Designing a minibinder for a strand and helix of a DUF1330 protein

This site posed a mixed chemical problem. The target, a DUF1330 domain-containing protein from Hyphomicrobiales, offered a beta strand with backbone groups available for pairing, next to a helix that carried both acidic and basic side chains. A binder had to replace the water on that strand while accommodating the charges beside it. All structures and outcomes here are computational predictions, and none came from an assay.

Target sequence: MHLVQILLPRADNTGRPFGREDFDRVKEDLASRFDGVTAYLQAPAEGQWQDGEQSSTDEIVIFEVMVDDVDLPDWRKRRAELERRFRQDTVIARYMPMALL

Starting binder, 92 residues: GEEITLSSSEIESLARNRDVLRVTKSSGTTFTIEARRDPKTGNLDIEIDATKADGSSAELSYMASARRAERILKGKELTIRYDKNGLSIRFN

Predicted structure:
């Protein structure tokens, strides 16, 4: 089993926040293909409030799904679509093995 | 960490009545939970905010497909936890 994460910016390249419907559409697209999707809005989670309080302008939305197998062609296509939709040169999409307890 | 647990019937009631549940723990941490069923898709959308007394906060949204939503509402409990790793959920 694998955890797939997609990281999207809260705001566009001009600093204007994306609307709720932009993220709702991502959730719906993922839920239509996978049984469930979790989205997190938070500052960087790993205690790298790097000496500064800089967090709100760097906020990200993390989408997570769990899959038995990672269909890489499908995820690459999905990442490319998100890059176009969110006007990003690169959207981070990564996966890691996991087990449910 | 701080946690709360909702039964499947509590989740269903929030979605049916379109209520907002607010729970403030003795530490001052406030959880705010909303749930909705999309009438077109049957998807279950759960929105969670948590704010600590010091003002730090986190948001989490979970969307289950209609099929998963039916399994959740049959008897699963939702545990919401806010700790050093952030806001997270677990279905039991």
């Amino acid at each position: 089993m694998h955890l797939v994460q997609i990281l999207l910016p809260r705001a566009d390249n001009t600093g204007r926040p994306f609307g709720r419907e932009d993220f709702d559409r991502v959730k719906e697209d993922l839920a239509s293909r996978f049984d469930g999707v979790t989205a997190y809005l938070q500052a960087p989670a790993e205690g790298q409030w790097q000496d500064g309080e800089q967090s709100s302008t760097d906020e990200i939305v993390i989408f997570e799904v769990m899959v038995d197998d990672v269909d890489l062609p499908d995820w690459r296509k999905r990442r490319a679509e998100l890059e176009r939709r969110f006007r990003q040169d690169t959207v981070i999409a990564r996966y890691m093995p996991m087990a449910l307890l | 960490g701080e946690e709360i647990t909702l039964s499947s019937s509590e989740i269903e009631s929030l979605a049916r009545n379109r209520d907002v549940l607010r729970v403030t723990k003795s530490s001052g941490t406030t959880f705010t939970i909303e749930a909705r069923r999309d009438p077109k898709t049957g998807n279950l959308d759960i929105e969670i905010d948590a704010t600590k007394a010091d003002g730090s906060s986190a948001e989490l949204s979970y969307m289950a497909s209609a099929r998963r939503a039916e399994r959740i509402l049959k008897g699963k409990e939702l545990t919401i936890r806010y700790d050093k790793n952030g806001l997270s959920i677990r279905f039991n």

In the starting model, the binder's fifth strand lay along the target strand. Binder E59, S61, M63 and the loop residue S65 made backbone hydrogen bonds to target L41, A39, V37 and D35, respectively. On the fourth strand, binder D45 and E47 formed salt bridges with target K27. Every change below was made in the binder, and each variant was compared with its parent, the best design up to that point.

The first variant changed Y to F at position 62, on the fifth strand, and ranked far lower than the parent. The tyrosine had rested against target G36, V37 and T38, whereas the phenylalanine version could not be placed reliably on the target. Only a hydroxyl separates these residues, so its polarity or bulk presumably mattered, although no hydrogen bond to the target was seen that would explain it.

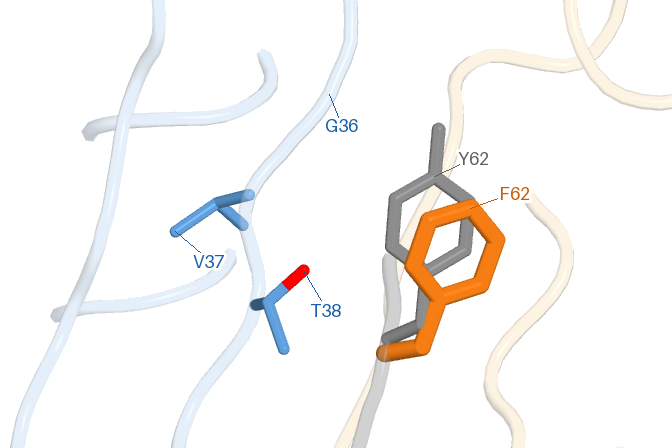
Y to F at position 62, with the old side chain in gray, the new one in orange and target G36, V37 and T38 in blue. These views use one predicted model apiece and draw its polar contacts as dashes; the text goes by what most predictions agree on, which may be fewer bonds.

Combining R to E at position 36, on the third strand, with Y to F at position 62 gave a predicted loss. R36 had sat near the like charge of target R20, while E36 made no lasting contact, and F62 only grazed target V37 and T38. Binder E47 gained a salt bridge to target R20, and binder S56 met target A45. The loss was smaller than with F62 alone, which suggests that reversing the charge near R20 offset some of the damage.

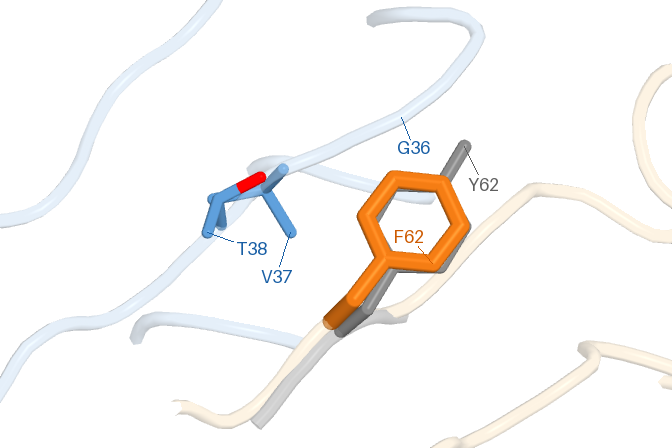
Y to F at position 62 in the double variant, beside target G36, V37 and T38.

With R to P at position 71, in the second helix, the design scored far below the parent. The arginine had only brushed target D35, yet the variant had no dependable binding mode. Proline lacks a backbone NH and tends to disrupt helices, so the likelier cause lay in the binder's own fold.

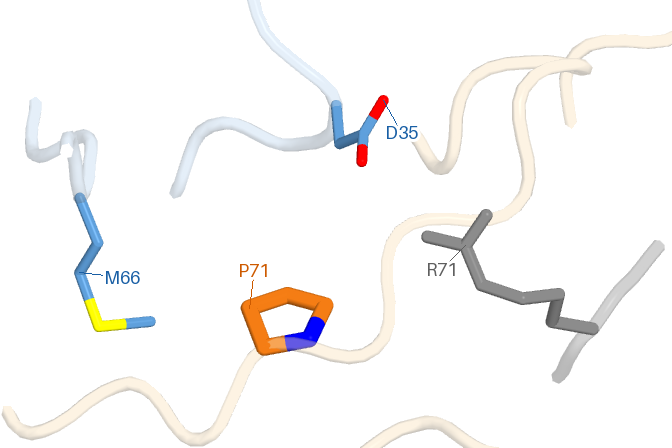
R to P at position 71, laid onto the parent's pose, with target D35 and M66.

Changing Y to R at position 62 brought a large predicted loss. The ring's packing against target G36, V37 and T38 gave way to an uncertain complex. A flexible, charged chain was probably a poor substitute for a flat ring over this stretch of strand.

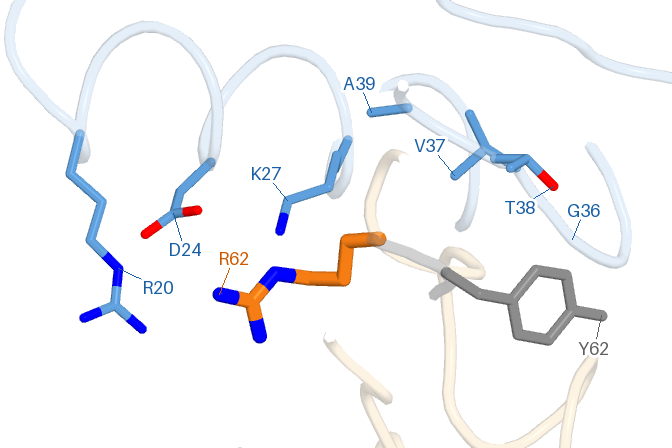
Y to R at position 62, laid onto the parent's pose, with target residues including K27, G36, V37 and T38.

A variant carrying M to Q at position 63, on the fifth strand, and G to Q at position 86, in a loop, ranked far lower. M63 had lain against K27, E28 and A31 of the target helix, while G86 had no regular partner on the target. No trustworthy arrangement emerged afterward. A polar amide may have suited the methionine's niche badly, but losing the glycine could also have strained the loop.

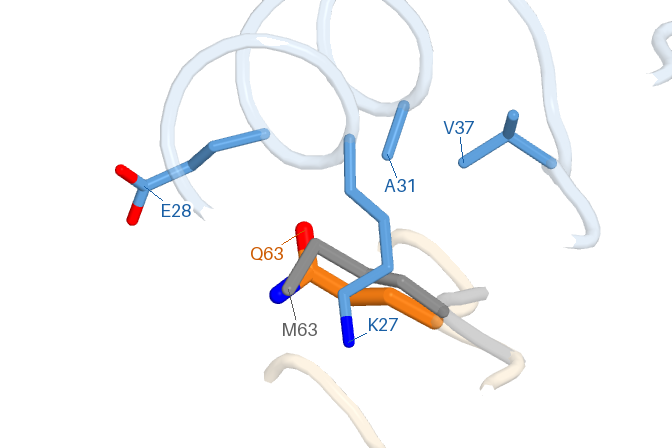
M to Q at position 63, with target K27, E28, A31 and V37.

Next came D to Q at position 38, on the third strand, with R to F at position 71, and the pair scored far below the parent. D38 had been close to the negative charge of target E28, and R71 at the fringe of target D35. The variant's placement was too uncertain to read contacts from. Any relief from removing the acid was apparently outweighed, though neither change could be blamed individually.

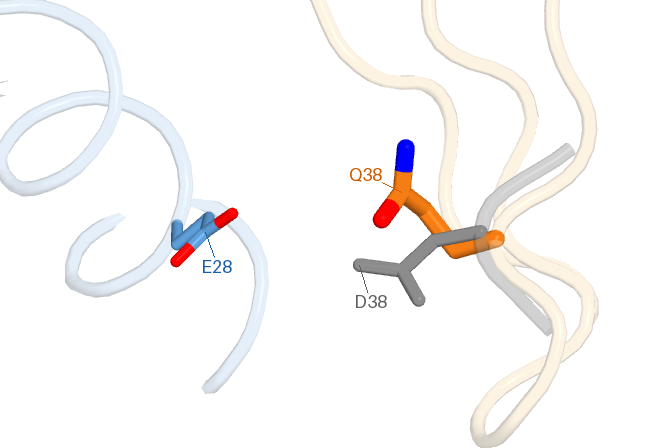
D to Q at position 38, laid onto the parent's pose, near target E28.

For S to V at position 61, in the middle of the pairing strand, the result was a large predicted loss. The serine had hydrogen-bonded to target K27 as well as pairing with the backbone of target A39, and with valine the model found no convincing fit. Valine generally suits strands, but its branched hydrocarbon side chain cannot bond to a lysine, which may have been the cost here.

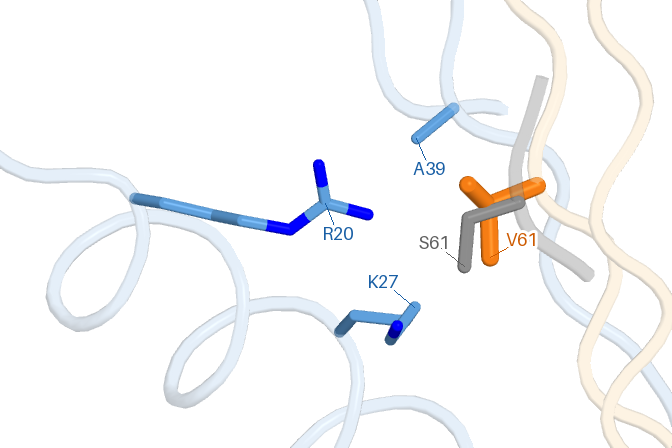
S to V at position 61, with target R20, K27 and A39.

One residue away, L to N at position 60 ranked lower than the parent. The leucine had nestled against target T38 and Y40, while the asparagine variant lacked a well-defined position on the target. A shorter, polar side chain probably covered the threonine methyl and tyrosine ring less well.

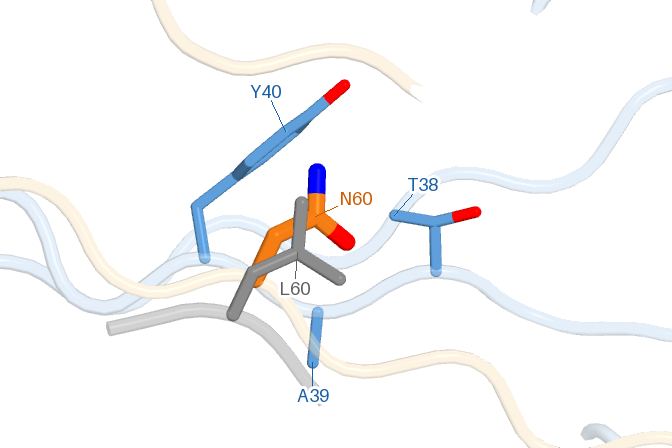
L to N at position 60, with target T38, A39 and Y40.

Together, D to S at position 38 and E to W at position 59, on the fifth strand, gave a predicted gain. S38 had no persistent target contact, but the like-charge pairing with target E28 was gone, and binder N43 now hydrogen-bonded to that glutamate. Binder R36 also ceased to sit near target R20. E59 had touched target L41 and paired with its backbone, whereas W59 spread over A39, Y40 and L41 without that backbone bond. Either reduced repulsion or broader packing could have helped, and this variant alone did not separate them. Both changes passed into the new parent.

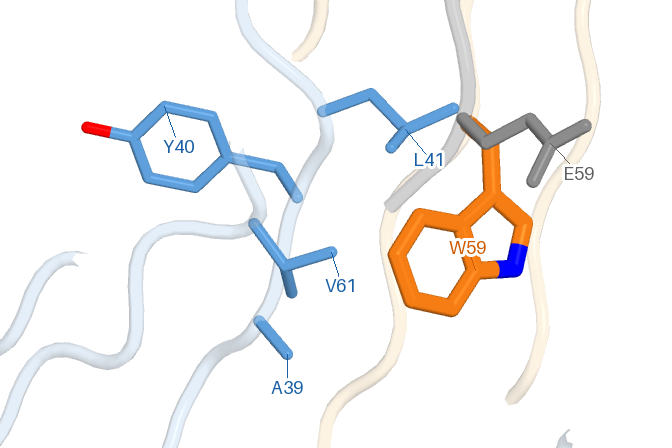
E to W at position 59, with target A39, Y40, L41 and V61.

On that background, N to T at position 43, on the fourth strand, scored far below the parent. The asparagine had supplied the new hydrogen bond to target E28, and its replacement left the complex unresolved. Threonine can also donate a hydrogen bond, but its shorter reach and branched shape may have prevented it here.

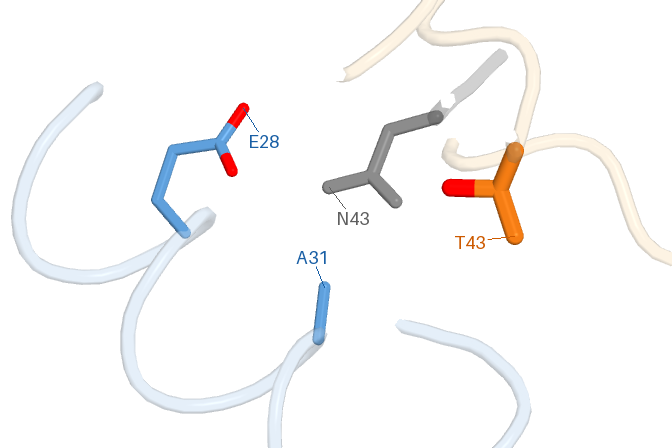
N to T at position 43, with target E28 and A31.

The single change M to S at position 63 ranked far lower. Serine kept the backbone bond to target V37 and still touched K27, but it no longer reached E28 or A31. The binder shifted, bringing its S56 against target P44 and A45 and pairing its S57 with the backbone of target A43. Meanwhile, the bond from binder N43 to target E28 and the salt bridge from binder D45 to target K27 disappeared. Methionine's long nonpolar side chain therefore seemed to help seat the sheet against the target helix.

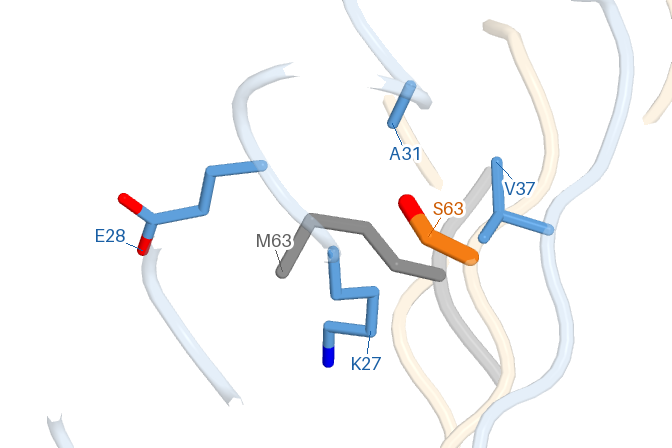
M to S at position 63, with target K27, E28, A31 and V37.

With G to R at position 42, on the fourth strand, the design scored above the parent. Neither residue engaged the target consistently. Elsewhere, binder S38 gained a hydrogen bond to target E28, and binder S65 lost a hydrogen bond to the backbone of target D35. Replacing a flexible glycine may have steadied the strand, or the added positive charge may have suited the target's acidic groups. R42 was carried forward.

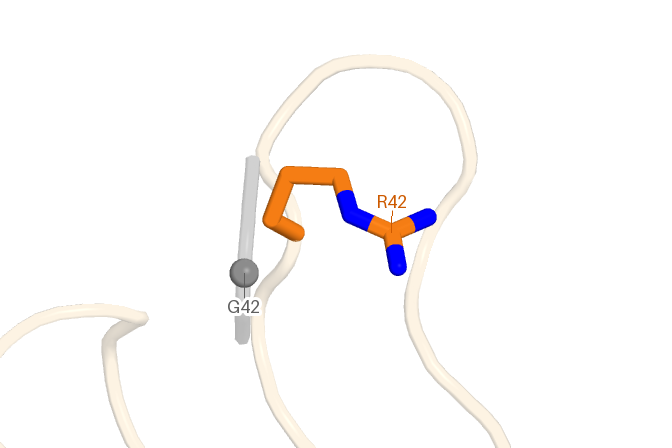
G to R at position 42, with no target residue near enough to be drawn.

Farther along that strand, D to S at position 49 ranked higher and joined the parent. This position had no stable contact with the target before or after, so the contacts did not explain the gain. Serine's greater tolerance for strand geometry and the removal of a negative charge were both plausible reasons.

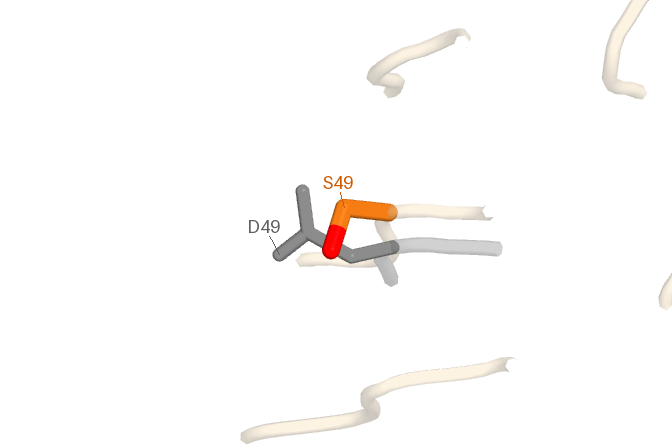
D to S at position 49, with no target residue within drawing range.

Pairing S to K at position 38 with M to F at position 63 produced a large predicted loss. In the parent, S38 had bonded to target E28 and M63 had fitted against the target helix, but the variant could not be docked with any certainty. Lysine might look attractive beside a glutamate, and phenylalanine is still hydrophobic. Both add bulk, however, and either could have crowded this region.

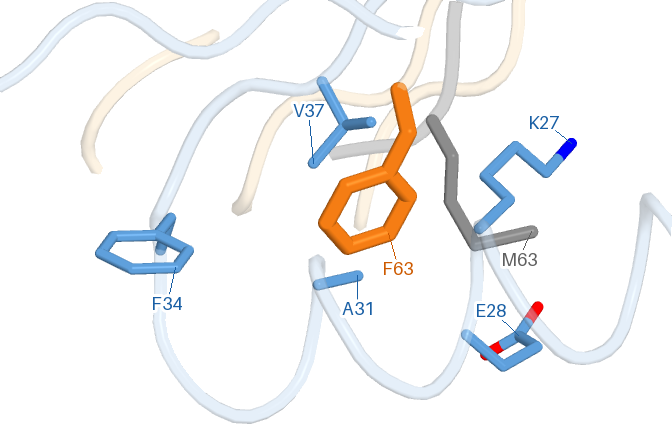
M to F at position 63, with target K27, E28, A31, F34 and V37.

The reversion W to E at position 59 ranked about level with the parent, which kept its tryptophan. Where W59 had covered target A39, Y40 and L41, glutamate only skimmed Y40 and L41, and binder Y62 picked up contact with target G36. The large ring thus added little in this background. By inference, the earlier gain owed more to the serine at position 38.

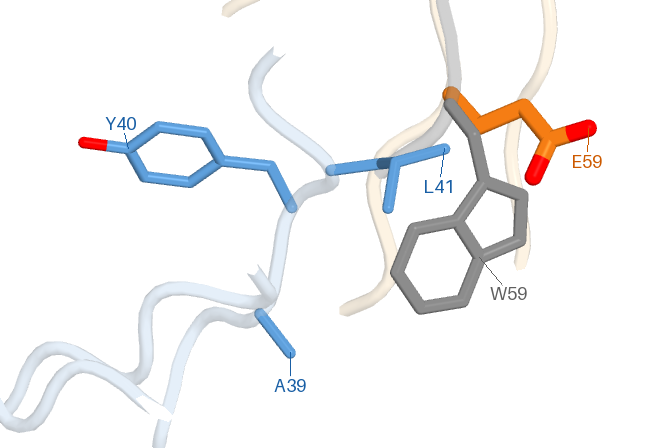
W to E at position 59, with target A39, Y40 and L41.

A variant with S to H at position 38 and S to Y at position 65, in the loop after the fifth strand, scored far below the parent. S38 had bonded to target E28, while S65 had sat snugly against target D35 and hydrogen-bonded to it. With rings at both positions, the model settled on no credible complex. Lack of room at either site was a reasonable guess.

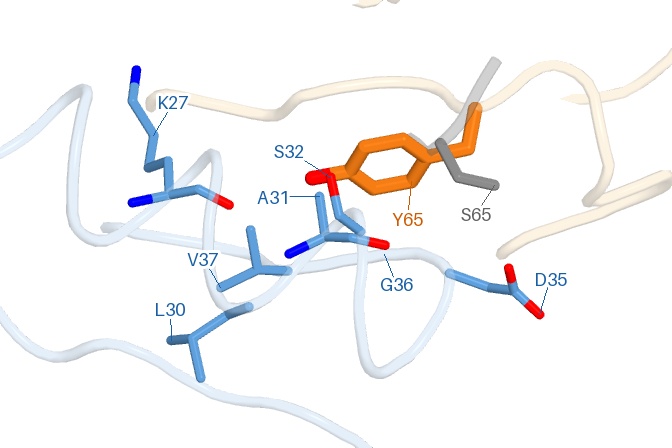
S to Y at position 65, laid onto the parent's pose, with target residues including A31, S32, D35 and G36.

Changing A to Y at position 64, at the end of the fifth strand, gave a predicted loss. Alanine had lightly touched target A31, D35 and G36, and the much larger tyrosine merely grazed D35 and G36. Binder E34 gained a salt bridge to target R20 and binder T41 met target E28, but binder L60 and Y62 lost their packing against target T38 and V37, respectively. The new contacts apparently did not repay the loosening along the paired strands.

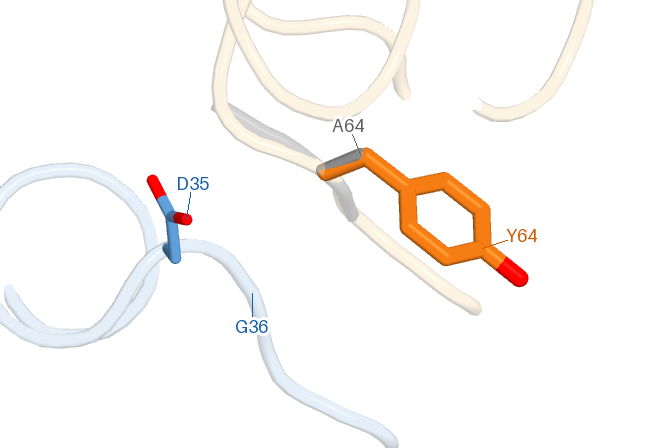
A to Y at position 64, with target D35 and G36.

With M to D at position 63, the variant ranked far lower. Methionine's fit against target K27, E28 and A31 was replaced by a complex too uncertain to interpret. Aspartate would bring a short, charged group to a spot beside E28, probably adding repulsion while giving up nonpolar contact.

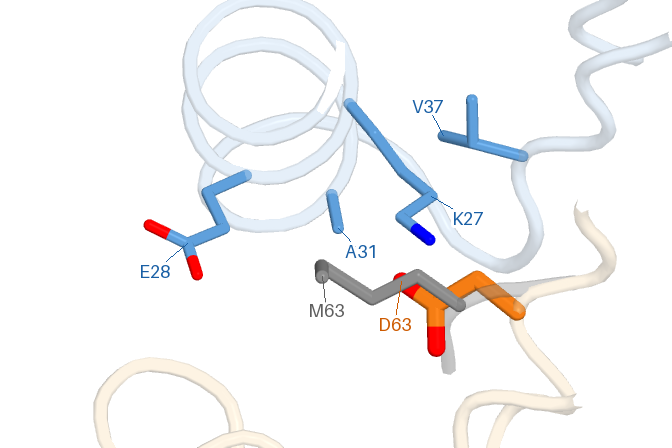
M to D at position 63, with target K27, E28, A31 and V37.

The best design overall combined D to S at position 38, G to R at position 42, D to S at position 49 and E to W at position 59. It ranked far higher than the start, and its interface was predicted with confidence.

Final sequence: GEEITLSSSEIESLARNRDVLRVTKSSGTTFTIEARRSPKTRNLDIEISATKADGSSAWLSYMASARRAERILKGKELTIRYDKNGLSIRFN

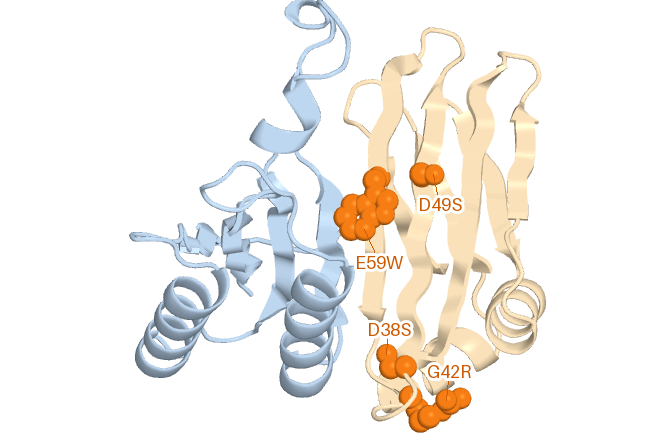
The whole final complex, with the target in pale blue, the binder in pale orange and the side chains that differ from the start as orange spheres.

Overall, the predictions favored a binder strand paired with the target backbone at D35, V37 and A39, carrying a particular run of side chains. These were a nonpolar L60 against target T38, a small hydroxyl at S61 for target K27, tyrosine specifically at position 62 over target V37, and a long, flexible, nonpolar M63 against the target helix. Alanine was preferred to tyrosine at position 64, and S65 stayed close to target D35, though it was never changed alone. Position 59 accepted tryptophan or glutamate about equally.

Around that strand, the models favored neutral hydrogen-bond donors facing target E28, supplied in the final design by binder S38, T41 and N43. Salt bridges joined binder D45 and E47 to target K27, binder E47 to target R20 and binder R67 to target D35, although those binder residues were not varied. Away from direct contact, R42 and S49 each gave a predicted gain. The predictions argued against an acid near target E28, short or polar replacements at positions 60 and 63, valine at 61, threonine at 43 and proline within the binder's second helix.